# Changing a minibinder against a Rhizobium DUF4263 domain-containing protein

Target sequence: MERHVRTMLKLREIDRNFKRRSFNDGVYSATFPFVELANDKPVKILKPIYLGQDDPSRILDHGNKWLFTVNRLKQLLPRDIVFAVEGPTGQSSRRRAFQEAIDQFRASDIQVVDATREHELLEAVRS

Starting binder: SDEETEKDERIDRLVERYRRRYPGHEEAWDIIEEIVEILAGPPESGALARLREELARLGGRAAPLPDADRLIAELEREIRRILRE

Computed backbone of the complex, before any changes:
């Protein structure tokens, strides 16, 4: 999924505005693949997240990892954070876990867009 | 800068090439791309080992990505080469 997002950004010639960056608070670190910089300062993060794991608890575990990461590093990260998500197909328990993860992201002021919908992704990147 | 951007583009092309050889396997590739992000950044103690274990556990539950260990070793070698140039 990260490759899909990168390809779409290149086709719109906006990929050069985003670079890979790591953030570290002395104890915890994480690397984000798409960080927009203005005057060498991070101003936006776009993180593609795959949430189509084959059981509901794995979906929640993966979503919770990235929610924890954003909350842990919050003082180092820009306020503008976008998760571009790909959700499960099929069974309702996986879809309920996916919706719960998205609700938790939004409760932490993280913007969520559908990574498979180019219009939504471009709107979030350009805003 | 420009050197950092060029190295990132080379890493992206490398990963895209390998991903095209093994289409599908979306959950495995999600883990592998996180491994790539670790390899492309500052060294982190233990993070790579944890992600390799996660990938191995995935192989026990679903159709595994063929040769995942060899793939990771090749990616690590090539990424380190790109970063040293």
């Amino acid at each position: 999924m990260e490759r899909h997002v990168r390809t779409m950004l290149k086709l719109r010639e906006i990929d050069r505005n985003f670079k890979r960056r790591s953030f570290n608070d002395g104890v915890y670190s994480a690397t984000f693949p798409f960080v927009e910089l203005a005057n060498d300062k991070p101003v936006k993060i776009l993180k593609p997240i795959y949430l189509g794991q084959d059981d509901p608890s794995r979906i929640l575990d993966h979503g919770n990892k990235w929610l924890f990461t954003v909350n842990r590093l919050k003082q180092l990260l820009p306020r503008d954070i976008v998760f571009a998500v790909e959700g499960p197909t099929g069974q309702s328990s996986r879809r309920r876990a996916f919706q719960e993860a998205i609700d938790q992201f939004r409760a932490s002021d993280i913007q969520v867009v559908d990574a498979t919908r180019e219009h939504e992704l471009l709107e979030a990147v350009r805003s | 800068s420009d050197e950092e951007t060029e190295k990132d583009e080379r890493i992206d092309r490398l990963v895209e090439r390998y991903r095209r050889r093994y289409p599908g396997h979306e959950e495995a590739w999600d883990i592998i791309e996180e491994i790539v992000e670790i390899l492309a950044g500052p060294p982190e103690s233990g993070a790579l080992a944890r992600l390799r274990e996660e990938l191995a556990r995935l192989g026990g539950r679903a159709a595994p990505l063929p040769d995942a260990d060899r793939l990771i070793a090749e990616l690590e070698r090539e990424i380190r080469r790109i970063l040293r140039e």

All structures and binding effects here are computational predictions, not experimental measurements.

## Design 1

Binder D30, in helix 2, packs against target Y50 and hydrogen-bonds to H62, while binder loop residues A62 and P64 make no steady contact. Is D30Y/A62S/P64A expected to improve, impair or maintain binding?

It is predicted to improve binding, and this design becomes the parent. Y30 packs against both target Y50 and H62, and the loop positions stay out of contact. Elsewhere, binder E34 trades its salt bridge with target K65 for a hydrogen bond to W66. An aromatic ring plausibly suits this aromatic patch, though the three changes are not separated.

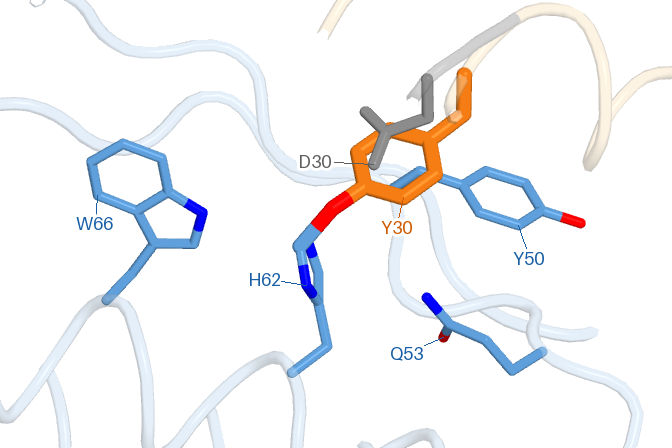
D30Y beside target Y50, H62 and W66, with the old side chain gray, the new one orange and target residues blue. Here and below, any dashes link polar atoms that lie close in one sampled model; the discussion ignores those that don't recur across predictions.

## Design 2

Binder E4 (helix 1) and E54 (helix 3) form salt bridges with target R21 and R58, respectively; binder E9 has no steady partner. How is binding affected by E4D/E9L/E54Y?

Very negatively, the prediction says, and the parent stays. No reliable pose emerges. Shortening one acid and removing another may undo both charge pairs.

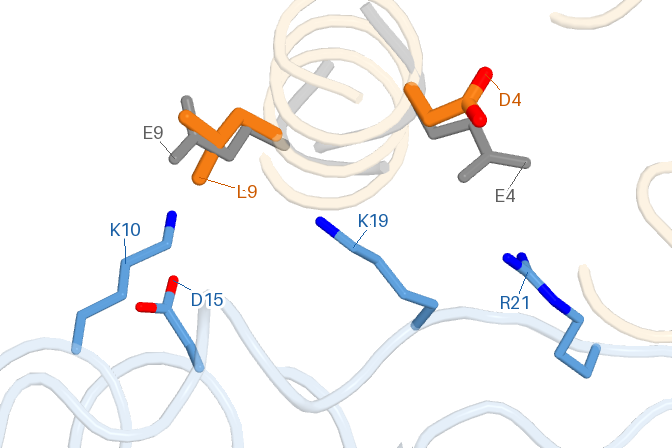
E9L and E4D, overlaid on the parent's pose, with target K10, D15, K19 and R21.

## Design 3

Binder D8, in helix 1, packs against target R20, pairs with its charge and hydrogen-bonds to its backbone. Binder E54 pairs with target R58. Is D8E/E54R neutral for binding?

No, it is predicted to be highly detrimental, with the binder's placement left uncertain. Glutamate may be too long for the close fit at position 8, and R54 would face a like charge.

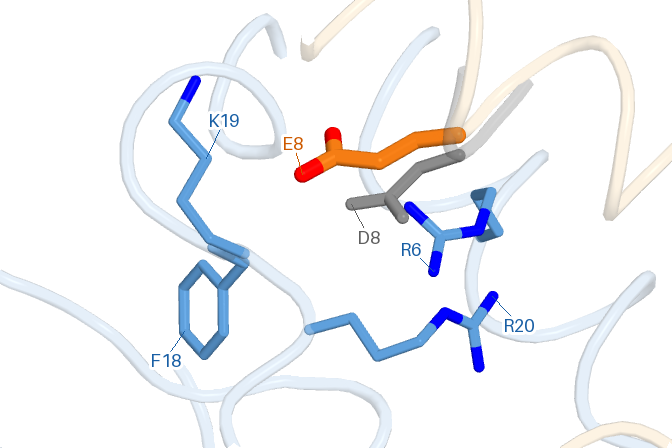
D8E, overlaid on the parent's pose, with target R6, F18, K19 and R20.

## Design 4

Binder D12 pairs with target R20, and binder E27 lies against target Y50 and Q53. Binder R57, in helix 3, pairs with target D54 but rests against the like-charged R58. Does D12E/E27A/R57K loosen the binder's hold?

Yes, the modelled hold is reduced, and the pose changes. E12 bridges target R12 and R20, K57 still pairs with target D54, and A27 has no steady contact. Lost packing at 27 may outweigh the extra charge pairing, although the altered pose complicates that reading.

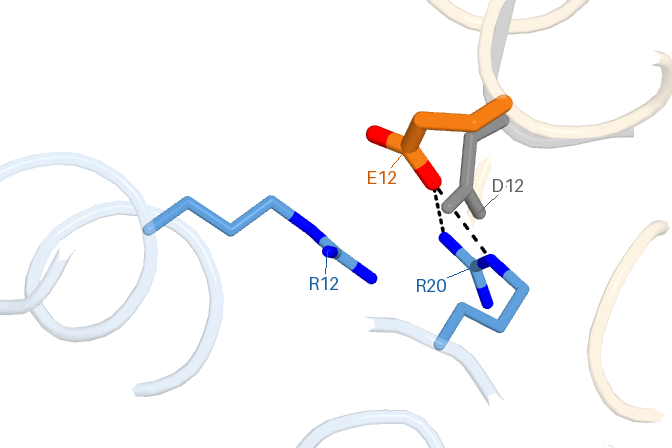
D12E with target R12 and R20, the old binder overlaid on the new pose.

## Design 5

Binder E27 touches target Y50 and Q53, close to the acidic D54 that pairs with binder R57. How would E27T/R57Q change the interaction?

It is expected to weaken it greatly, and no dependable pose is found. Both changes remove a nearby like charge, but threonine may not reach Y50, and glutamine cannot form a salt bridge.

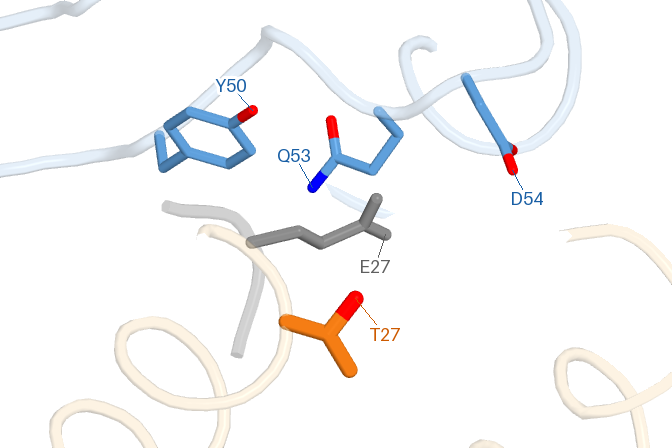
E27T, overlaid on the parent's pose, with target Y50, Q53 and D54.

## Design 6

Binder E37, in helix 2, rests on target P33 and pairs with K47. Binder D12 and E54 pair with target R20 and R58. What is the net effect of D12E/E37M/E54L?

A large predicted loss, without a settled pose. Two acids facing basic residues become hydrophobic at once, perhaps with no packing gained in return.

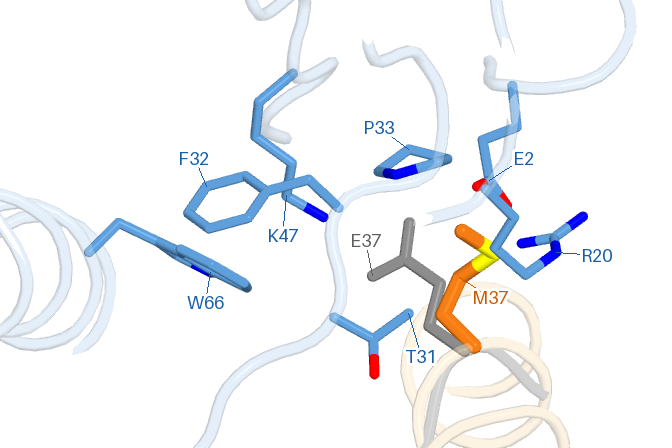
E37M, overlaid on the parent's pose, with target R20, T31, F32, P33 and K47.

## Design 7

Binder E4 pairs with target R21, while binder E34, in helix 2, packs against and hydrogen-bonds to target W66. Is E4Q/E34Y expected to improve, impair or maintain binding?

It is predicted to impair binding severely, and the docking is unresolved. Glutamine keeps the length at 4 but loses the charge, and tyrosine may be too bulky beside W66.

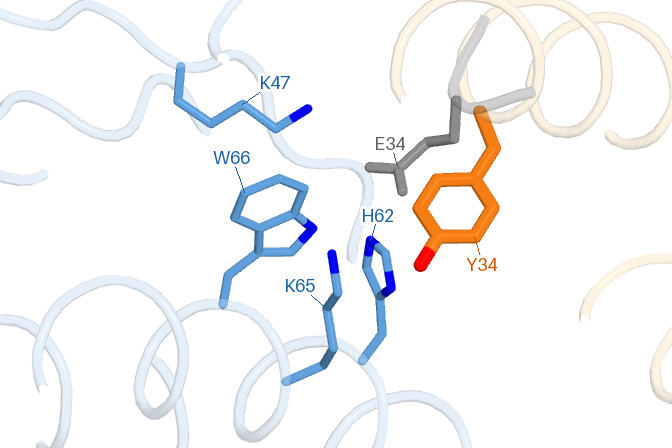
E34Y, overlaid on the parent's pose, with target K47, H62, K65 and W66.

## Design 8

Binder Y30 lies against target Y50 and H62, binder E33 has no steady contact, and binder loop residue E44 touches target S29. How does binding respond to Y30V/E33R/E44L?

Very badly in the prediction, which yields no trustworthy pose. Valine gives up the ring at 30, and arginine adds positive charge toward an already basic surface. Either could matter.

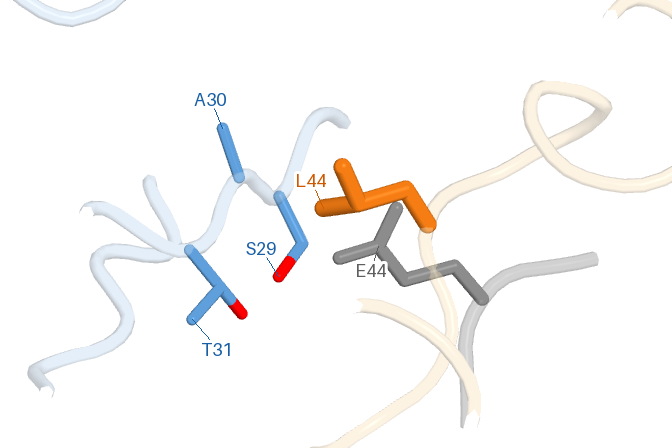
E44L, overlaid on the parent's pose, with target S29, A30 and T31.

## Design 9

Binder E33 lacks a steady partner, while E37, one turn along, contacts target P33 and K47. Is E33K/E37N a neutral change?

No, it is computed to be strongly detrimental, and the pose is uncertain. This stretch of helix 2 turns from negative to positive near target K47, so repulsion is a reasonable suspect.

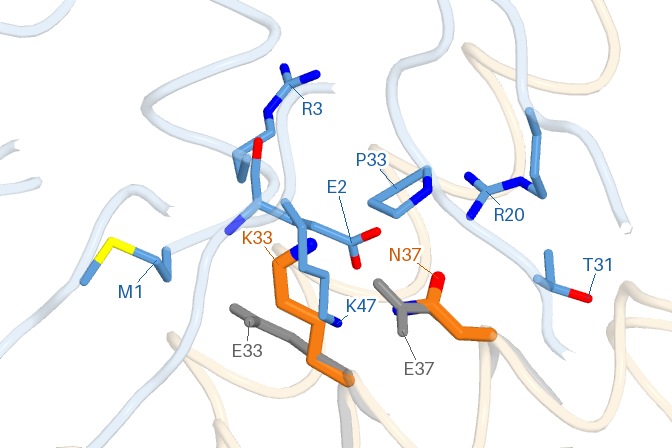
E37N and E33K, overlaid on the parent's pose, with target E2, R3, R20, P33 and K47.

## Design 10

Binder E34 hydrogen-bonds to target W66, and binder R57 sits by target D54 and R58. Does E34A/R57E reduce the binder's grip?

Yes, the predicted grip falls sharply, with no clear placement. Alanine cannot make that hydrogen bond, and E57 could repel target D54 even if it attracts R58.

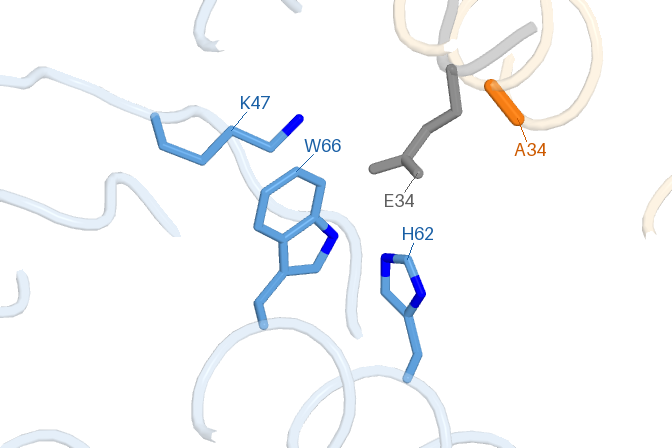
E34A, overlaid on the parent's pose, with target K47, H62 and W66.

## Design 11

Binder E4 and E54 pair with target R21 and R58, while binder E16, in helix 1, has no steady contact. What would E4D/E16R/E54I do to the interaction?

It would weaken it greatly, by prediction, leaving no convincing pose. As in design 2, position 4 is shortened and 54 loses its charge, so the same charge pairs may be at stake.

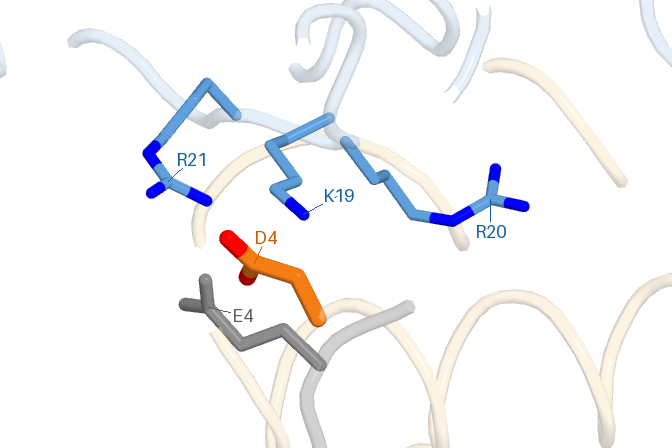
E4D, overlaid on the parent's pose, with target K19, R20 and R21.

## Design 12

Binder E4 pairs with target R21, and binder P42, in the loop after helix 2, rests on target S22. What is the net effect of E4A/P42T?

A large loss in computed binding. A4 makes no steady contact, T42 only grazes target S22, S29 and T31, and binder E27 leaves target Q53. The missing salt bridge and a loop loosened by losing proline could both contribute.

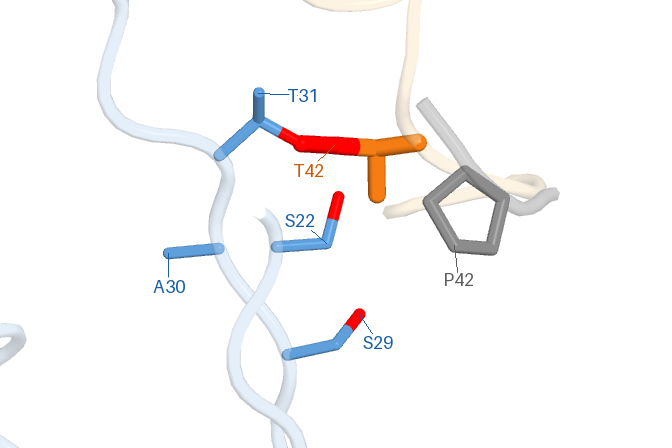
P42T with target S22, S29, A30 and T31.

## Design 13

Binder E26, in helix 2, packs against target Y50 near the like-charged E86. Binder R57 and R61 both pair with target D54. Is E26W/R57Y/R61A expected to improve, impair or maintain binding?

It is computed to impair binding heavily, and no pose is well supported. Target D54 loses both arginine partners, and tryptophan may be too large beside Y50.

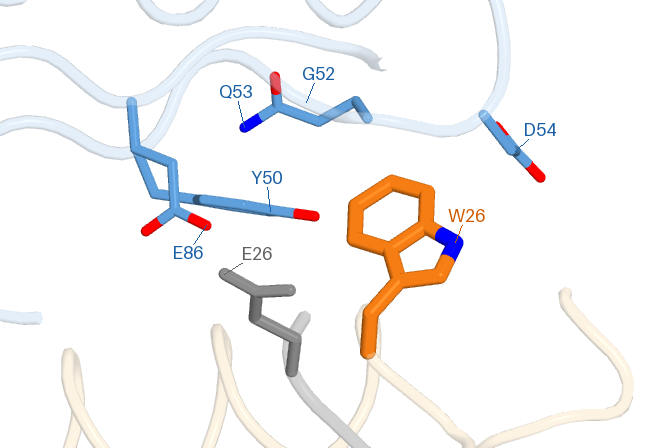
E26W with target Y50, G52, Q53, D54 and E86.

## Design 14

Along helix 2, binder Y30 contacts target Y50 and H62, binder E33 has no steady partner, and binder E37 contacts target P33 and K47. How is binding affected by Y30E/E33Y/E37F?

Very negatively in the model, which cannot place the binder reliably. Position 30 loses its ring, while new rings at 33 and 37 may crowd the target's strand around T31 and F32.

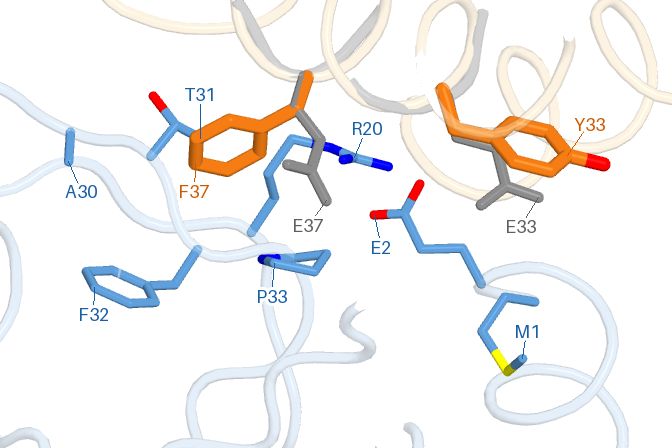
E37F and E33Y, overlaid on the parent's pose, with target R20, T31, F32 and P33.

## Design 15

Binder E26 touches target Y50 close to the acidic E86, and binder L83, in helix 4, has no steady contact. Is E26V/L83R neutral for binding?

No, it is predicted to be beneficial, and this design becomes the parent. V26 keeps the packing on target Y50 without the like charge, while R83 stays out of contact. Binder Y30 now also reaches target P48 and I49, though binder E27 leaves target Q53 and binder E34 loses its hydrogen bond to target W66. Relief of repulsion by a compact hydrophobic residue is plausible, but V26 is not tested alone.

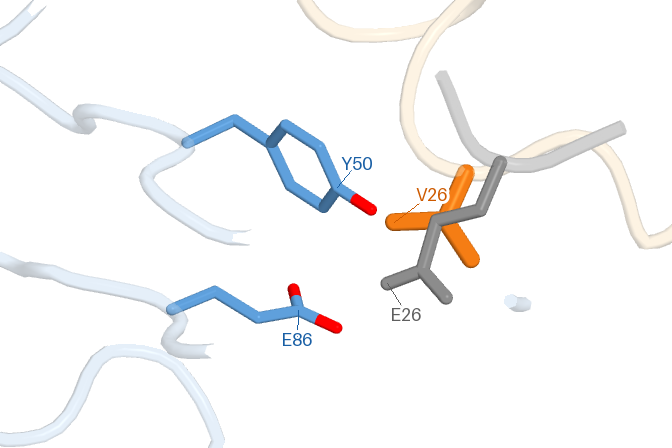
E26V with target Y50 and E86.

## Design 16

In the new parent, binder D12 bridges target R12 and R20, binder loop residue G41 brushes target S22 and T31, and binder R61 pairs with target D54. Does D12N/G41I/R61M loosen the hold?

Yes, the expected hold is much weaker, and the pose is undetermined. Neutral residues at 12 and 61 cannot keep those salt bridges, and isoleucine may strain the loop.

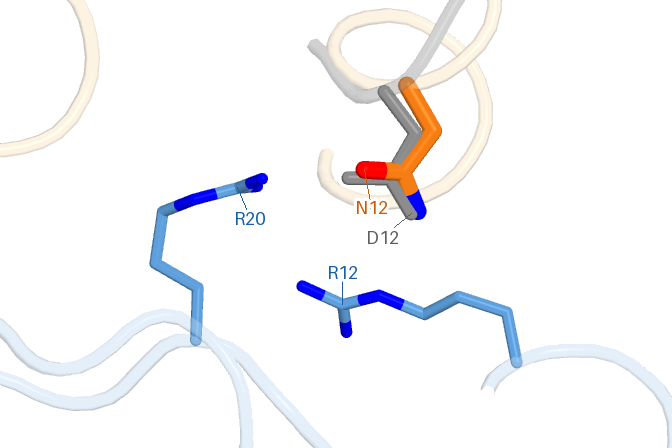
D12N, overlaid on the parent's pose, with target R12 and R20.

## Design 17

Binder E37 packs against target T31 and P33, makes a backbone hydrogen bond to T31 and pairs with K47. Binder E44 skims target S29, and binder R57 pairs with target D54 while pressing on R58. How would E37T/E44G/R57A change the interaction?

It is predicted to strengthen it, and all three changes are kept. T37 hydrogen-bonds to target R20 and packs against R20, T31, F32 and P33, while G44 and A57 make no steady contact. Binder D12 gains packing on target M8 and L9. A small, branched side chain may fit at 37 where methionine, asparagine and phenylalanine did not, and alanine may relieve repulsion from target R58. No change is isolated, but the parent's salt bridges at 37 and 57 appear dispensable.

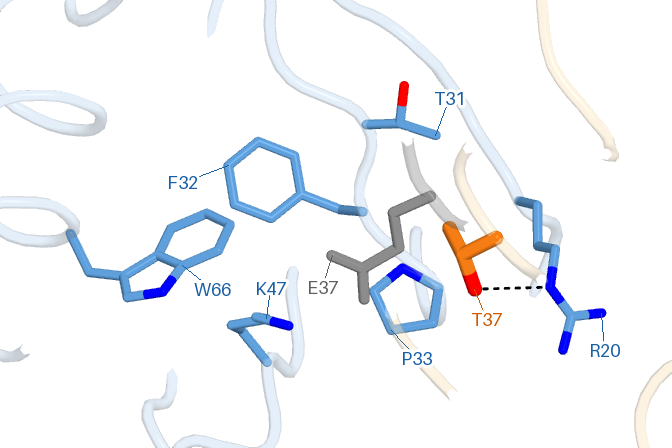
E37T with target R20, T31, F32, P33, K47 and W66.

## What the predictions favor

Design 17 is the best overall, with a confidently modelled interface and far better predicted binding than the start. It carries E26V/D30Y/E37T/E44G/R57A/A62S/P64A/L83R.

Final binder: SDEETEKDERIDRLVERYRRRYPGHVEAWYIIEEIVTILAGPPGSGALARLREELAALGGRSAALPDADRLIAELEREIRRIRRE

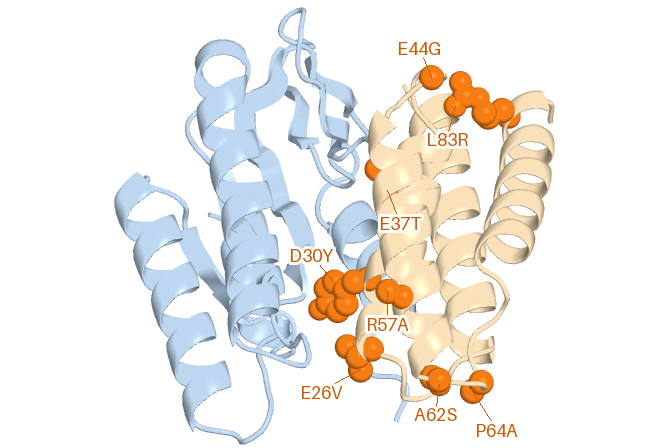
The final complex, with the target pale blue, the binder pale orange and side chains that differ from the start as orange spheres.

On helix 1, the predictions favor acids facing the target's arginines: binder E4 at R21, binder D8 and D12 at R12 and R20, and binder E9 at R16. Every design that alters these acids fares worse, even when the charge is kept.

On helix 2, they favor a compact hydrophobic residue at 26 against target Y50, with binder E27 alongside. Tyrosine suits 30, where it packs on target H4, P48, I49, Y50 and E86 and hydrogen-bonds to E86. Binder E33 and E34 supply acids for target K47, and threonine fits at 37. Farther along, binder P42 rests on target S22, and binder R61 pairs with target D54.

The predictions argue against positive charge at 33, large rings at 26, 33, 34 or 37, and losing the ring at 30. Replacing binder E54 also always accompanies a predicted loss, although it has no steady contact in the final model. Because every design combines changes, these preferences remain inferences.